User: This site mixes exposed hydrophobic side chains with charges of both signs, so a binder has to cover the former while accommodating the latter. How does a nanobody manage that on this WYL domain-containing protein from Arcobacteraceae?

Target: MNIELRFLQKAIEDKNFINFTYENQKLSKIKPLKLIEEEGVYTLKTHNNTYDFDKIKRLQISKEKF

Starting nanobody: QLQLVETGGGLVKPGGSLRLSCVVSGFTYDVAYSAWVRQAPGKELEWVSDIKASDGKTYYADSVKGRFTISTDNAKNTLYLQMSSLKPEDTAVYYCARIEWVGEWPHDYWGQGTQVTVSS

This is the structural model for those sequences.
Amino acid sequence: MNIELRFLQKAIEDKNFINFTYENQKLSKIKPLKLIEEEGVYTLKTHNNTYDFDKIKRLQISKEKF
Amino acid sequence: QLQLVETGGGLVKPGGSLRLSCVVSGFTYDVAYSAWVRQAPGKELEWVSDIKASDGKTYYADSVKGRFTISTDNAKNTLYLQMSSLKPEDTAVYYCARIEWVGEWPHDYWGQGTQVTVSS
């Protein structure tokens, strides 16, 4: 497991908000709910959306909790 | 300035054991996690284990579960990795890392690494 993926997993475990860029859209104050792994491909599930981890850029984890 | 120094690496035969230490010195902010990360020759950095500062919960990569144990001695500002049942695929440079909250944002700090070689 790479380090950035582990950071995302920690944000899910600790219920920290995250910010990231996805397909050139800046997303802020997102609640990361679950990581799904299938054959080495990771997908982030949020309340209303799913995101391909390989397309997540500039991931920031906030100390603020939900 | 925060400094992390790993020691305890070396050459060990398959099935052997080794204990890594990471001594942390300098100014500490709000500690979130302490971690062990490794890099095998020609490969990317691989997370191995971490421990959450607030409650002491430990987490392990599947590849090391049941063989490695992370622990801390807060009185000595030292992070440990006890490695048992070592395999050739555990050969890597092992880094300790500390993640601290600096204000609202996480900052990571790294040691220089210590070489572990598992070979006959």
């Amino acid at each position: 497991m790479n380090i950035e993926l582990r950071f995302l997993q920690k944000a899910i475990e600790d219920k920290n908000f995250i910010n990231f860029t996805y397909e050139n859209q800046k997303l802020s104050k997102i609640k990361p709910l679950k990581l799904i792994e299938e054959e080495g491909v990771y997908t982030l599930k949020t309340h209303n959306n799913t995101y391909d981890f390989d397309k997540i850029k500039r991931l920031q984890i906030s100390k603020e909790k939900f | 300035q925060l400094q992390l120094v790993e020691t305890g690496g070396g050459l060990v035969k398959p099935g052997g054991s080794l204990r890594l230490s990471c001594v942390v010195s300098g100014f500490t902010y709000d500690v979130a996690y302490s971690a062990w990360v490794r890099q095998a020759p020609g490969k990317e950095l691989e997370w191995v284990s971490d421990i959450k500062a607030s409650d002491g919960k430990t987490y392990y990569a599947d590849s090391v579960k049941g063989r490695f144990t992370i622990s801390t001695d807060n009185a000595k500002n030292t992070l440990y990795l006890q490695m048992s049942s070592l395999k050739p695929e555990d050969t890597a440079v092992y880094y300790c890392a500390r993640i601290e909250w600096v204000g609202e944002w996480p900052h990571d700090y790294w040691g220089q690494g210590t070489q572990v070689t598992v070979s006959s």

Model: All structures and outcomes here are computed, and none has been confirmed by experiment. Numbering is sequential along each chain, not an antibody scheme.

On the target's helix, binder Val37 and Leu45 cover Ile3, and binder Ile99 meets Phe7. Binder Tyr33, Asp50, Lys52 and Tyr59 face the target's charged Arg6, Lys10 and Asp14, while binder Trp47 forms a backbone hydrogen bond with target Met1. The binder's CDR3 lies along the target loop from Gln60 to Glu64.

User: What does p.Tyr59Glu do to the binder?

Model: Tyr59 in CDR2 rests against target Arg6. Predicted affinity is about unchanged, so the start remains the running best. Glu59 keeps that packing and forms salt bridges with target Arg6 and Lys10, but sits near target Glu13. That repulsion, with some lost CDR3 contacts, may cancel the gain.

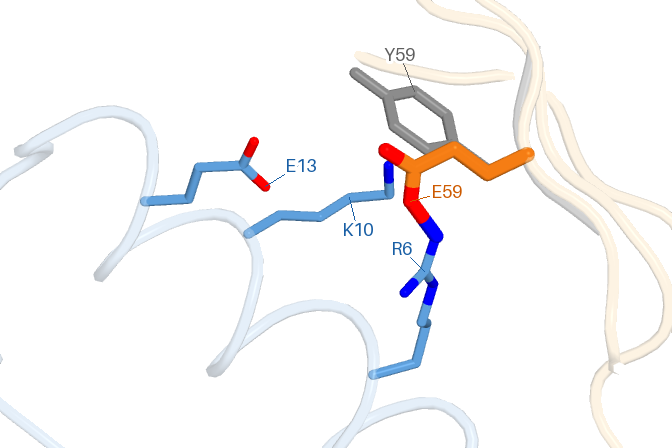
The p.Tyr59Glu site with target Arg6, Lys10 and Glu13, showing the old side chain in gray, the new in orange and target residues in blue. Here and below, any dashes link polar atoms that lie close in one sampled model; the text follows the consensus of the predictions, so the two can differ.

User: And p.Tyr33His with p.Ile99Glu?

Model: Tyr33 in CDR1 lies against target Lys10 and hydrogen-bonds to target Asp14, while Ile99 in CDR3 touches target Phe7. The mutant comes out about level in the prediction and is not kept. His33 retains only the packing, and Glu99 trades its hydrophobic contact for a salt bridge to target Lys10, possibly balancing the losses.

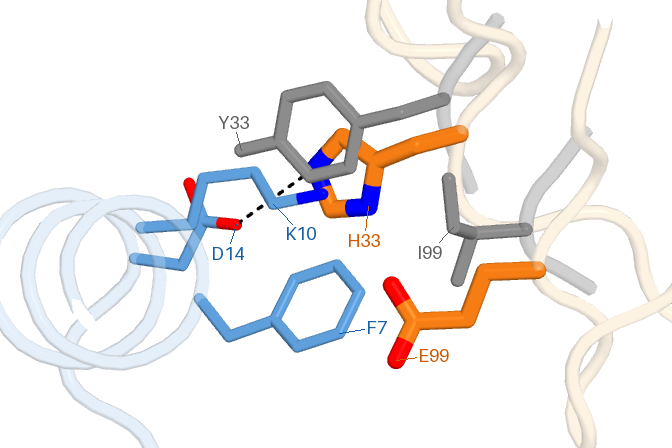
Substitutions p.Tyr33His and p.Ile99Glu with target Phe7, Lys10 and Asp14.

User: What about p.Trp101Gln?

Model: Trp101 in CDR3 spans target Ile61, Ser62 and Lys63. The substitution is expected to reduce affinity. No reliable binding arrangement emerges, but glutamine presumably cannot replace the broad indole surface.

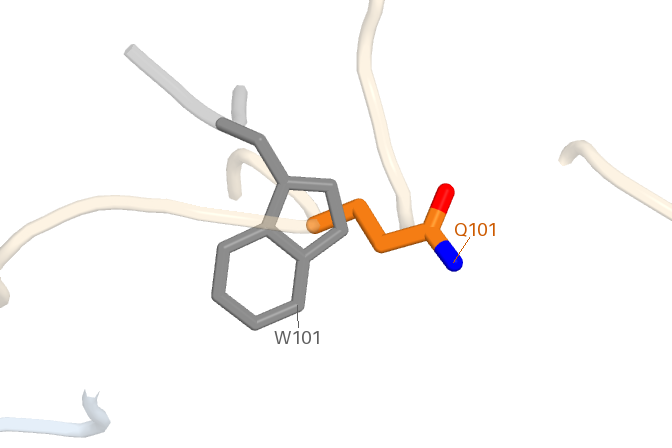
A close-up of p.Trp101Gln, with no target residue near enough to draw.

User: How does p.Tyr59Arg fare?

Model: This again replaces the ring against target Arg6, and predicted affinity is lower. The new contacts are uncertain, though a positive charge would plausibly be repelled by target Arg6 and Lys10, where glutamate is tolerated.

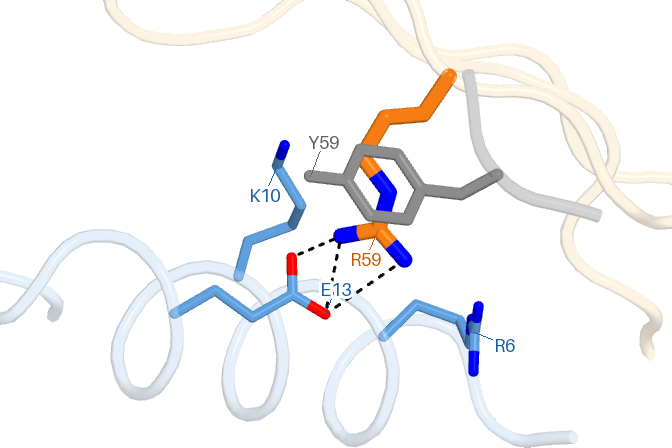
The p.Tyr59Arg site with target Arg6, Lys10 and Glu13.

User: What happens with p.Asp50Gln?

Model: Asp50 in CDR2 forms salt bridges with target Arg6 and Lys10. The mutant comes out behind in the prediction. It cannot be placed with confidence, and the likely cost is losing the charge that pairs with both basic residues.

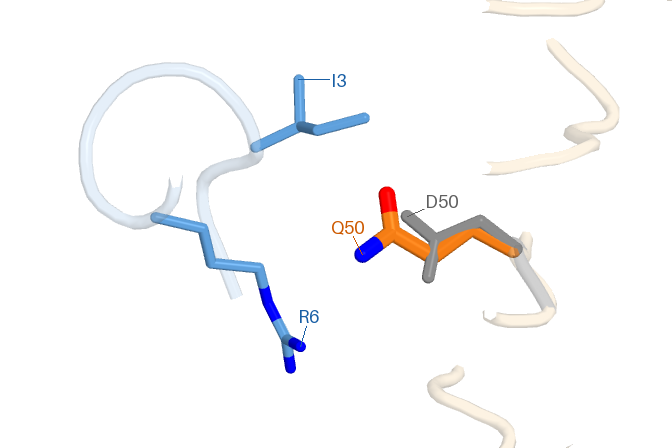
Substitution p.Asp50Gln with target Ile3 and Arg6.

User: And p.Tyr33His alone?

Model: Tyr33 contacts target Lys10 and Asp14, and this mutant is expected to be a weaker binder. Its geometry is unresolved, but the smaller, more polar ring may cover the lysine less well. The comparison suggests that Glu99 compensates in the earlier pair.

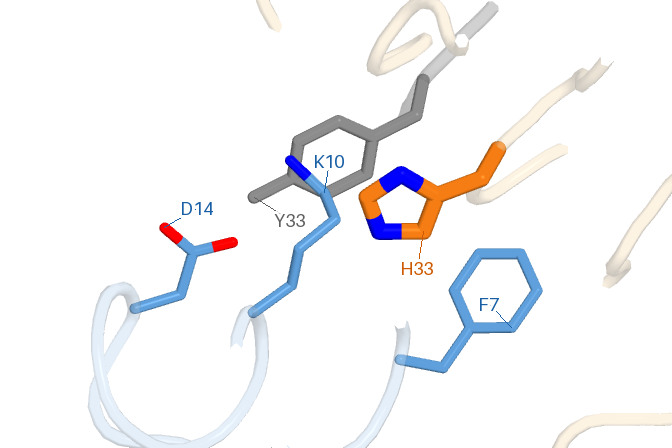
The p.Tyr33His site with target Phe7, Lys10 and Asp14.

User: What of p.Asp30Ser with p.Trp101Tyr?

Model: Asp30 in CDR1 forms a salt bridge with target Lys63, on the loop that Trp101 covers. Together the substitutions are expected to reduce affinity. There is no dependable model of the contacts, and the lost charge, the smaller ring or both could be responsible.

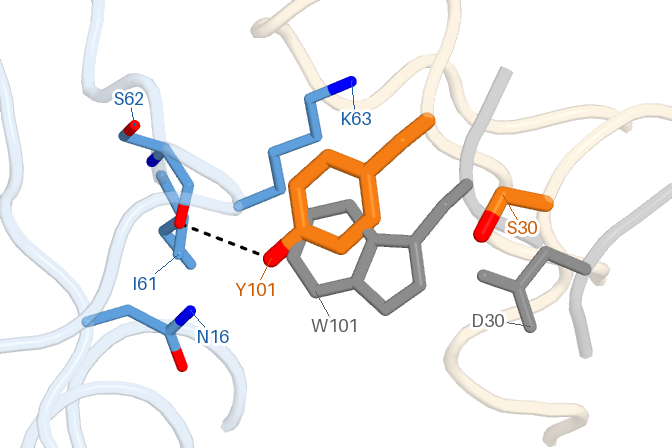
Substitutions p.Asp30Ser and p.Trp101Tyr with target Asn16, Ile61, Ser62 and Lys63.

User: And p.Tyr59Arg with p.Trp101Tyr?

Model: The original rings touch target Arg6 and the target loop, respectively. Predicted affinity is lower, and the binding geometry is uncertain. Since Arg59 is unfavorable alone, this says little about Tyr101.

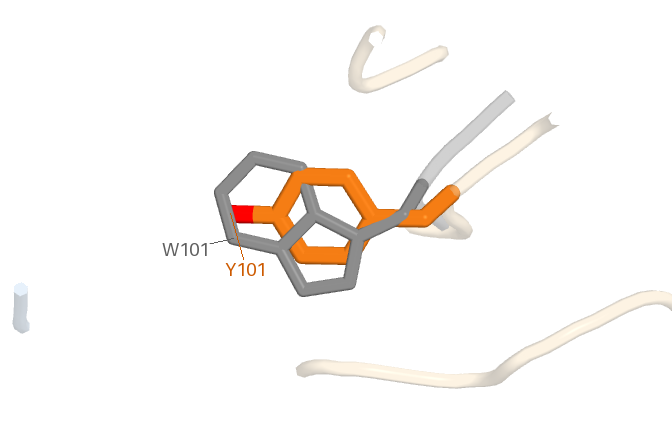
A close-up of p.Trp101Tyr, with no target residue within drawing range.

User: What does p.Lys52Arg do?

Model: Lys52 in CDR2 forms a salt bridge with target Asp14. The substitution is expected to enhance affinity, and this mutant becomes the running best. Arg52 keeps the same partner, so the contacts alone do not explain the gain. Its guanidinium group may meet the carboxylate with better geometry.

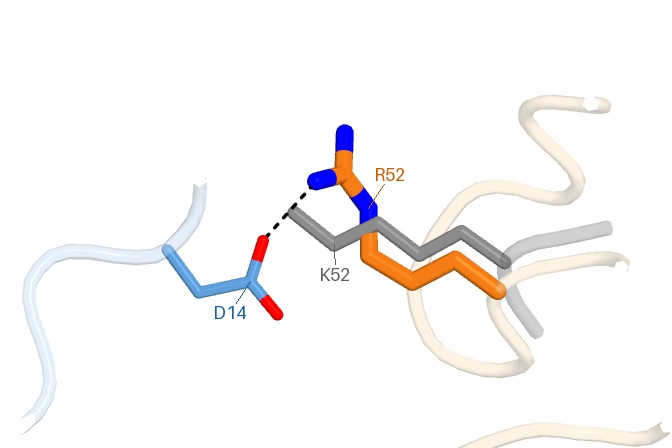
The p.Lys52Arg site with target Asp14.

User: With Arg52 in place, what about p.Tyr33Leu?

Model: Tyr33 provides packing on target Lys10 and a hydrogen bond to target Asp14. The mutant comes out behind in the prediction. Leu33 keeps only the packing, while binder Asp50 loses its bridge to that lysine and binder Trp47 its bond to target Met1. A flat ring may support this neighborhood better than a branched chain.

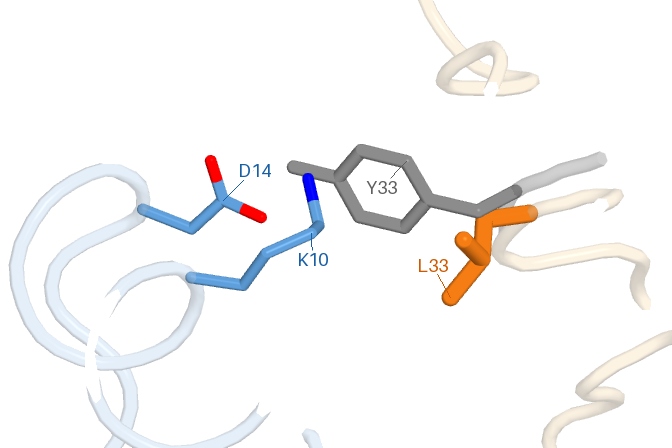
Substitution p.Tyr33Leu with target Lys10 and Asp14.

User: And p.Asp50Gln on this background?

Model: Asp50 still pairs with target Arg6 and Lys10. Predicted affinity is far lower with glutamine. No trustworthy arrangement results, which again suggests that a neutral amide cannot stand in for the carboxylate.

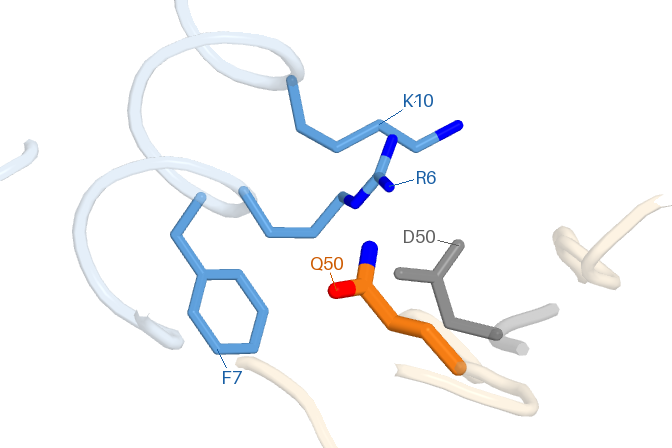
The p.Asp50Gln site with target Arg6, Phe7 and Lys10.

User: How about p.Trp101Tyr by itself?

Model: Trp101 lies across target Ile61 through Lys63. This mutant is expected to be a much weaker binder. Its contacts cannot be assigned, but aromaticity alone seems insufficient, and the loop probably suits tryptophan's larger double ring.

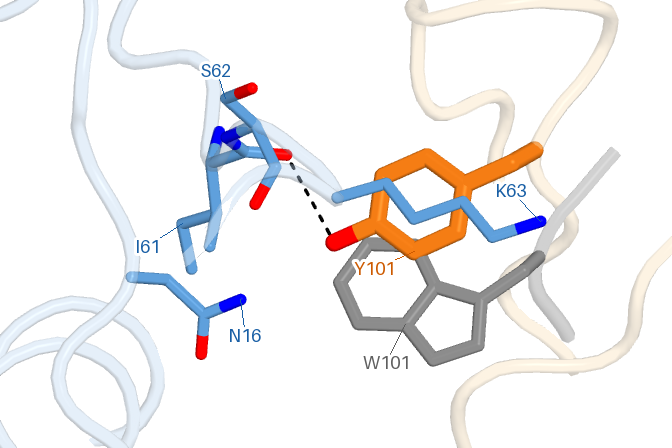
Substitution p.Trp101Tyr with target Asn16, Ile61, Ser62 and Lys63.

User: What happens with p.Gly103Arg?

Model: Gly103 in CDR3 only grazes target Lys63. The substitution is expected to reduce affinity. Arg103 merely brushes target Leu59 and Gln60, the nanobody shifts, and its Glu104 loses hydrogen bonds to target Ser62 and Lys63. Glycine may permit a backbone shape that arginine disfavors.

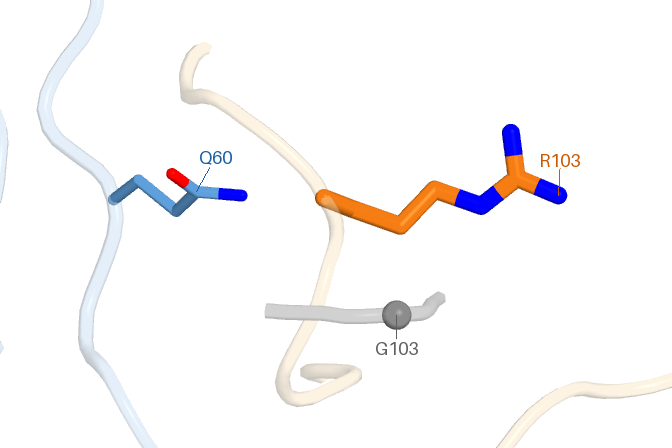
The p.Gly103Arg site with target Gln60.

User: And p.Asp30Tyr?

Model: Asp30 pairs with target Lys63. The mutant comes out far behind in the prediction and has no reliable placement. Losing the salt bridge is a plausible cause, though tyrosine's bulk could contribute.

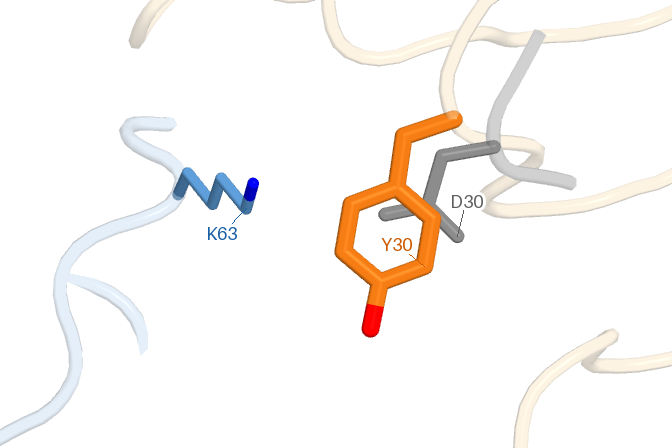
Substitution p.Asp30Tyr with target Lys63.

User: What about p.Pro106Leu?

Model: Pro106 in CDR3 makes only glancing contact with target Ile61. Predicted affinity is much higher, making this the running best. Leu106 packs against that isoleucine, and their backbones form a hydrogen bond. Proline lacks an amide hydrogen and restricts the chain, so replacing it probably allows this pairing. Elsewhere, binder Arg52 and Tyr59 gain contacts with target Glu13.

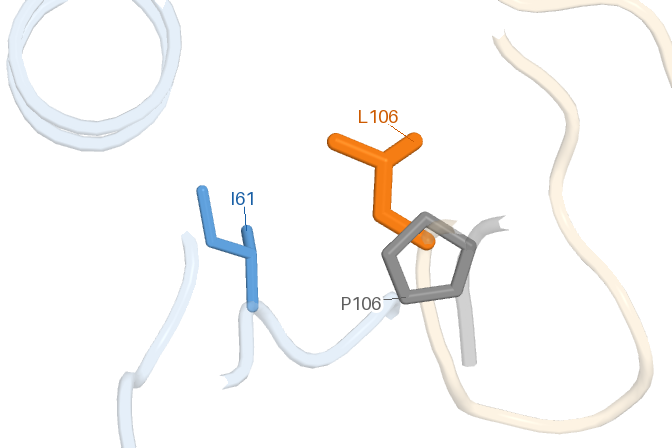
The p.Pro106Leu site with target Ile61.

User: Carrying Leu106 forward, what do p.Lys57Tyr and p.Trp105Phe do?

Model: Lys57 in CDR2 scarcely reaches target Glu13, while Trp105 in CDR3 covers target Asn19, Gln60, Ile61 and Ser62. The mutant is expected to be a weaker binder. Tyr57 finds no consistent partner, Phe105 reaches only target Gln60 and Ser62, and the newly gained contacts with target Glu13 disappear. Reduced coverage may matter, but neither substitution is isolated.

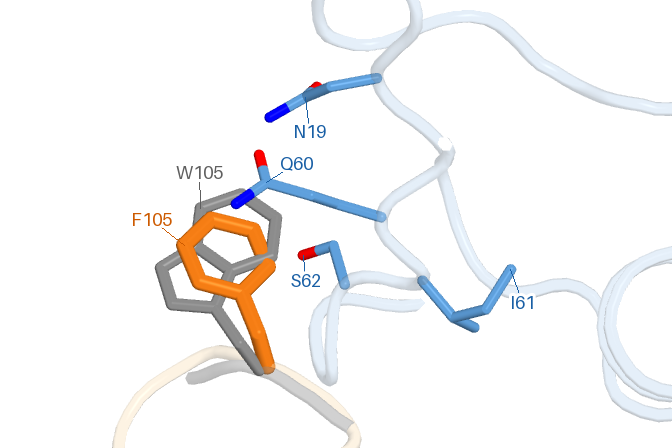
Substitution p.Trp105Phe with target Asn19, Gln60, Ile61 and Ser62.

User: How does p.Ile99Ala fare?

Model: Ile99 sits against target Phe7, and shortening it is expected to reduce affinity sharply. Ala99 still touches that ring and gains packing and a backbone hydrogen bond with target Ile61, but the nanobody moves and its Glu104 loses a hydrogen bond to target Ser62. A longer side chain may maintain the spacing between the proteins.

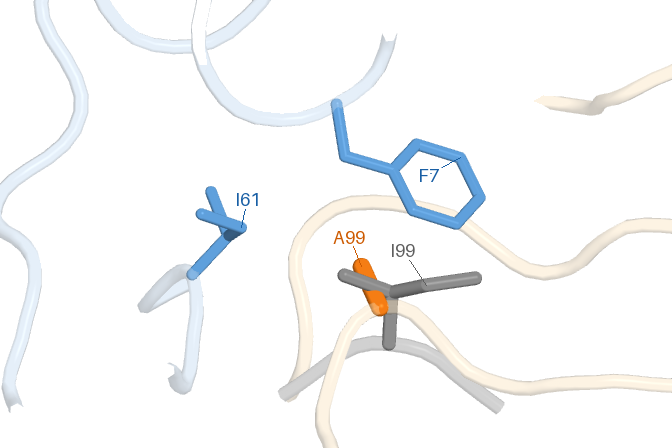
The p.Ile99Ala site with target Phe7 and Ile61.

User: And p.Tyr33Phe with p.Ile99Leu?

Model: Tyr33 contacts target Lys10 and Asp14, and Ile99 contacts target Phe7. The pair comes out ahead in the prediction and becomes the running best. Phe33 gives up the hydrogen bond but lies against both target Phe7 and Lys10, while Leu99 keeps the old contact. Fuller hydrophobic coverage may outweigh the lost bond and the loss of contacts with target Glu13, though neither substitution can be credited alone.

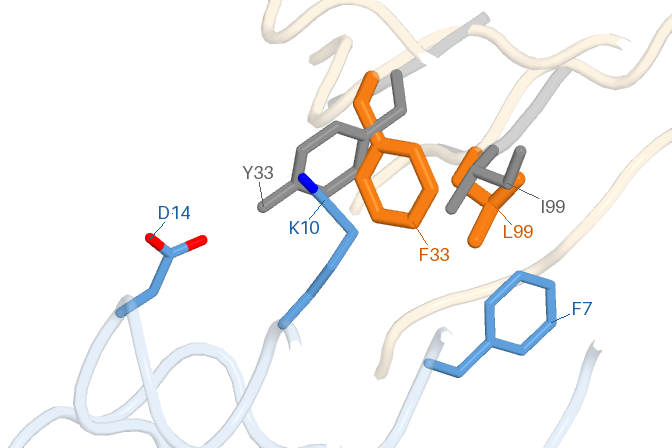
Substitutions p.Tyr33Phe and p.Ile99Leu with target Phe7, Lys10 and Asp14.

User: From there, what about p.Asp30Gly with p.Leu106Phe?

Model: Asp30 bridges to target Lys63, and Leu106 packs and hydrogen-bonds with target Ile61. Predicted affinity is far lower. Gly30 has no lasting contact, while Phe106 keeps both interactions and also reaches target Phe7, which binder Phe33 no longer touches. The missing salt bridge fits the p.Asp30Tyr result, but crowding by the new ring could also contribute.

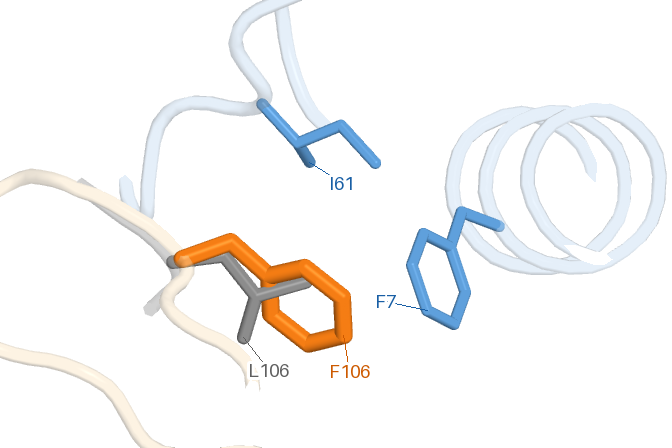
The p.Leu106Phe site with target Phe7 and Ile61.

User: Which design is best overall?

Model: The one carrying p.Tyr33Phe, p.Lys52Arg, p.Ile99Leu and p.Pro106Leu. It is expected to be a much stronger binder than the start, and its interface is modelled with confidence.

Final nanobody: QLQLVETGGGLVKPGGSLRLSCVVSGFTYDVAFSAWVRQAPGKELEWVSDIRASDGKTYYADSVKGRFTISTDNAKNTLYLQMSSLKPEDTAVYYCARLEWVGEWLHDYWGQGTQVTVSS

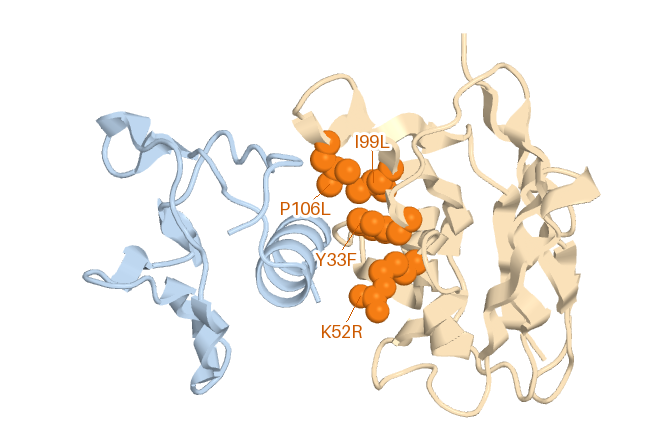
The whole final complex, with the target pale blue, the binder pale orange and side chains that differ from the start as orange spheres.

User: What does this target want from a binder?

Model: The predictions favor hydrophobic coverage bordered by matched charges. Along the helix, that means binder Phe33 and Leu99 together over target Phe7, with framework Val37, Trp47 and Trp110 on target Ile3, although these framework positions are not varied. It also means binder Asp50 against target Arg6 and Lys10, and binder Arg52 against target Asp14.

Along the target loop, they favor a broad tryptophan at binder position 101, probably another at 105, and binder Asp30 opposite target Lys63. The largest predicted gain comes from binder Leu106, which offers target Ile61 both a nonpolar side chain and a backbone hydrogen bond.

In the binder, they argue against removing the acid at 30 or 50, adding positive charge at 59, shrinking 101, or cutting 99 down to alanine. They also disfavor histidine or leucine alone at 33, arginine in place of Gly103, and proline at 106.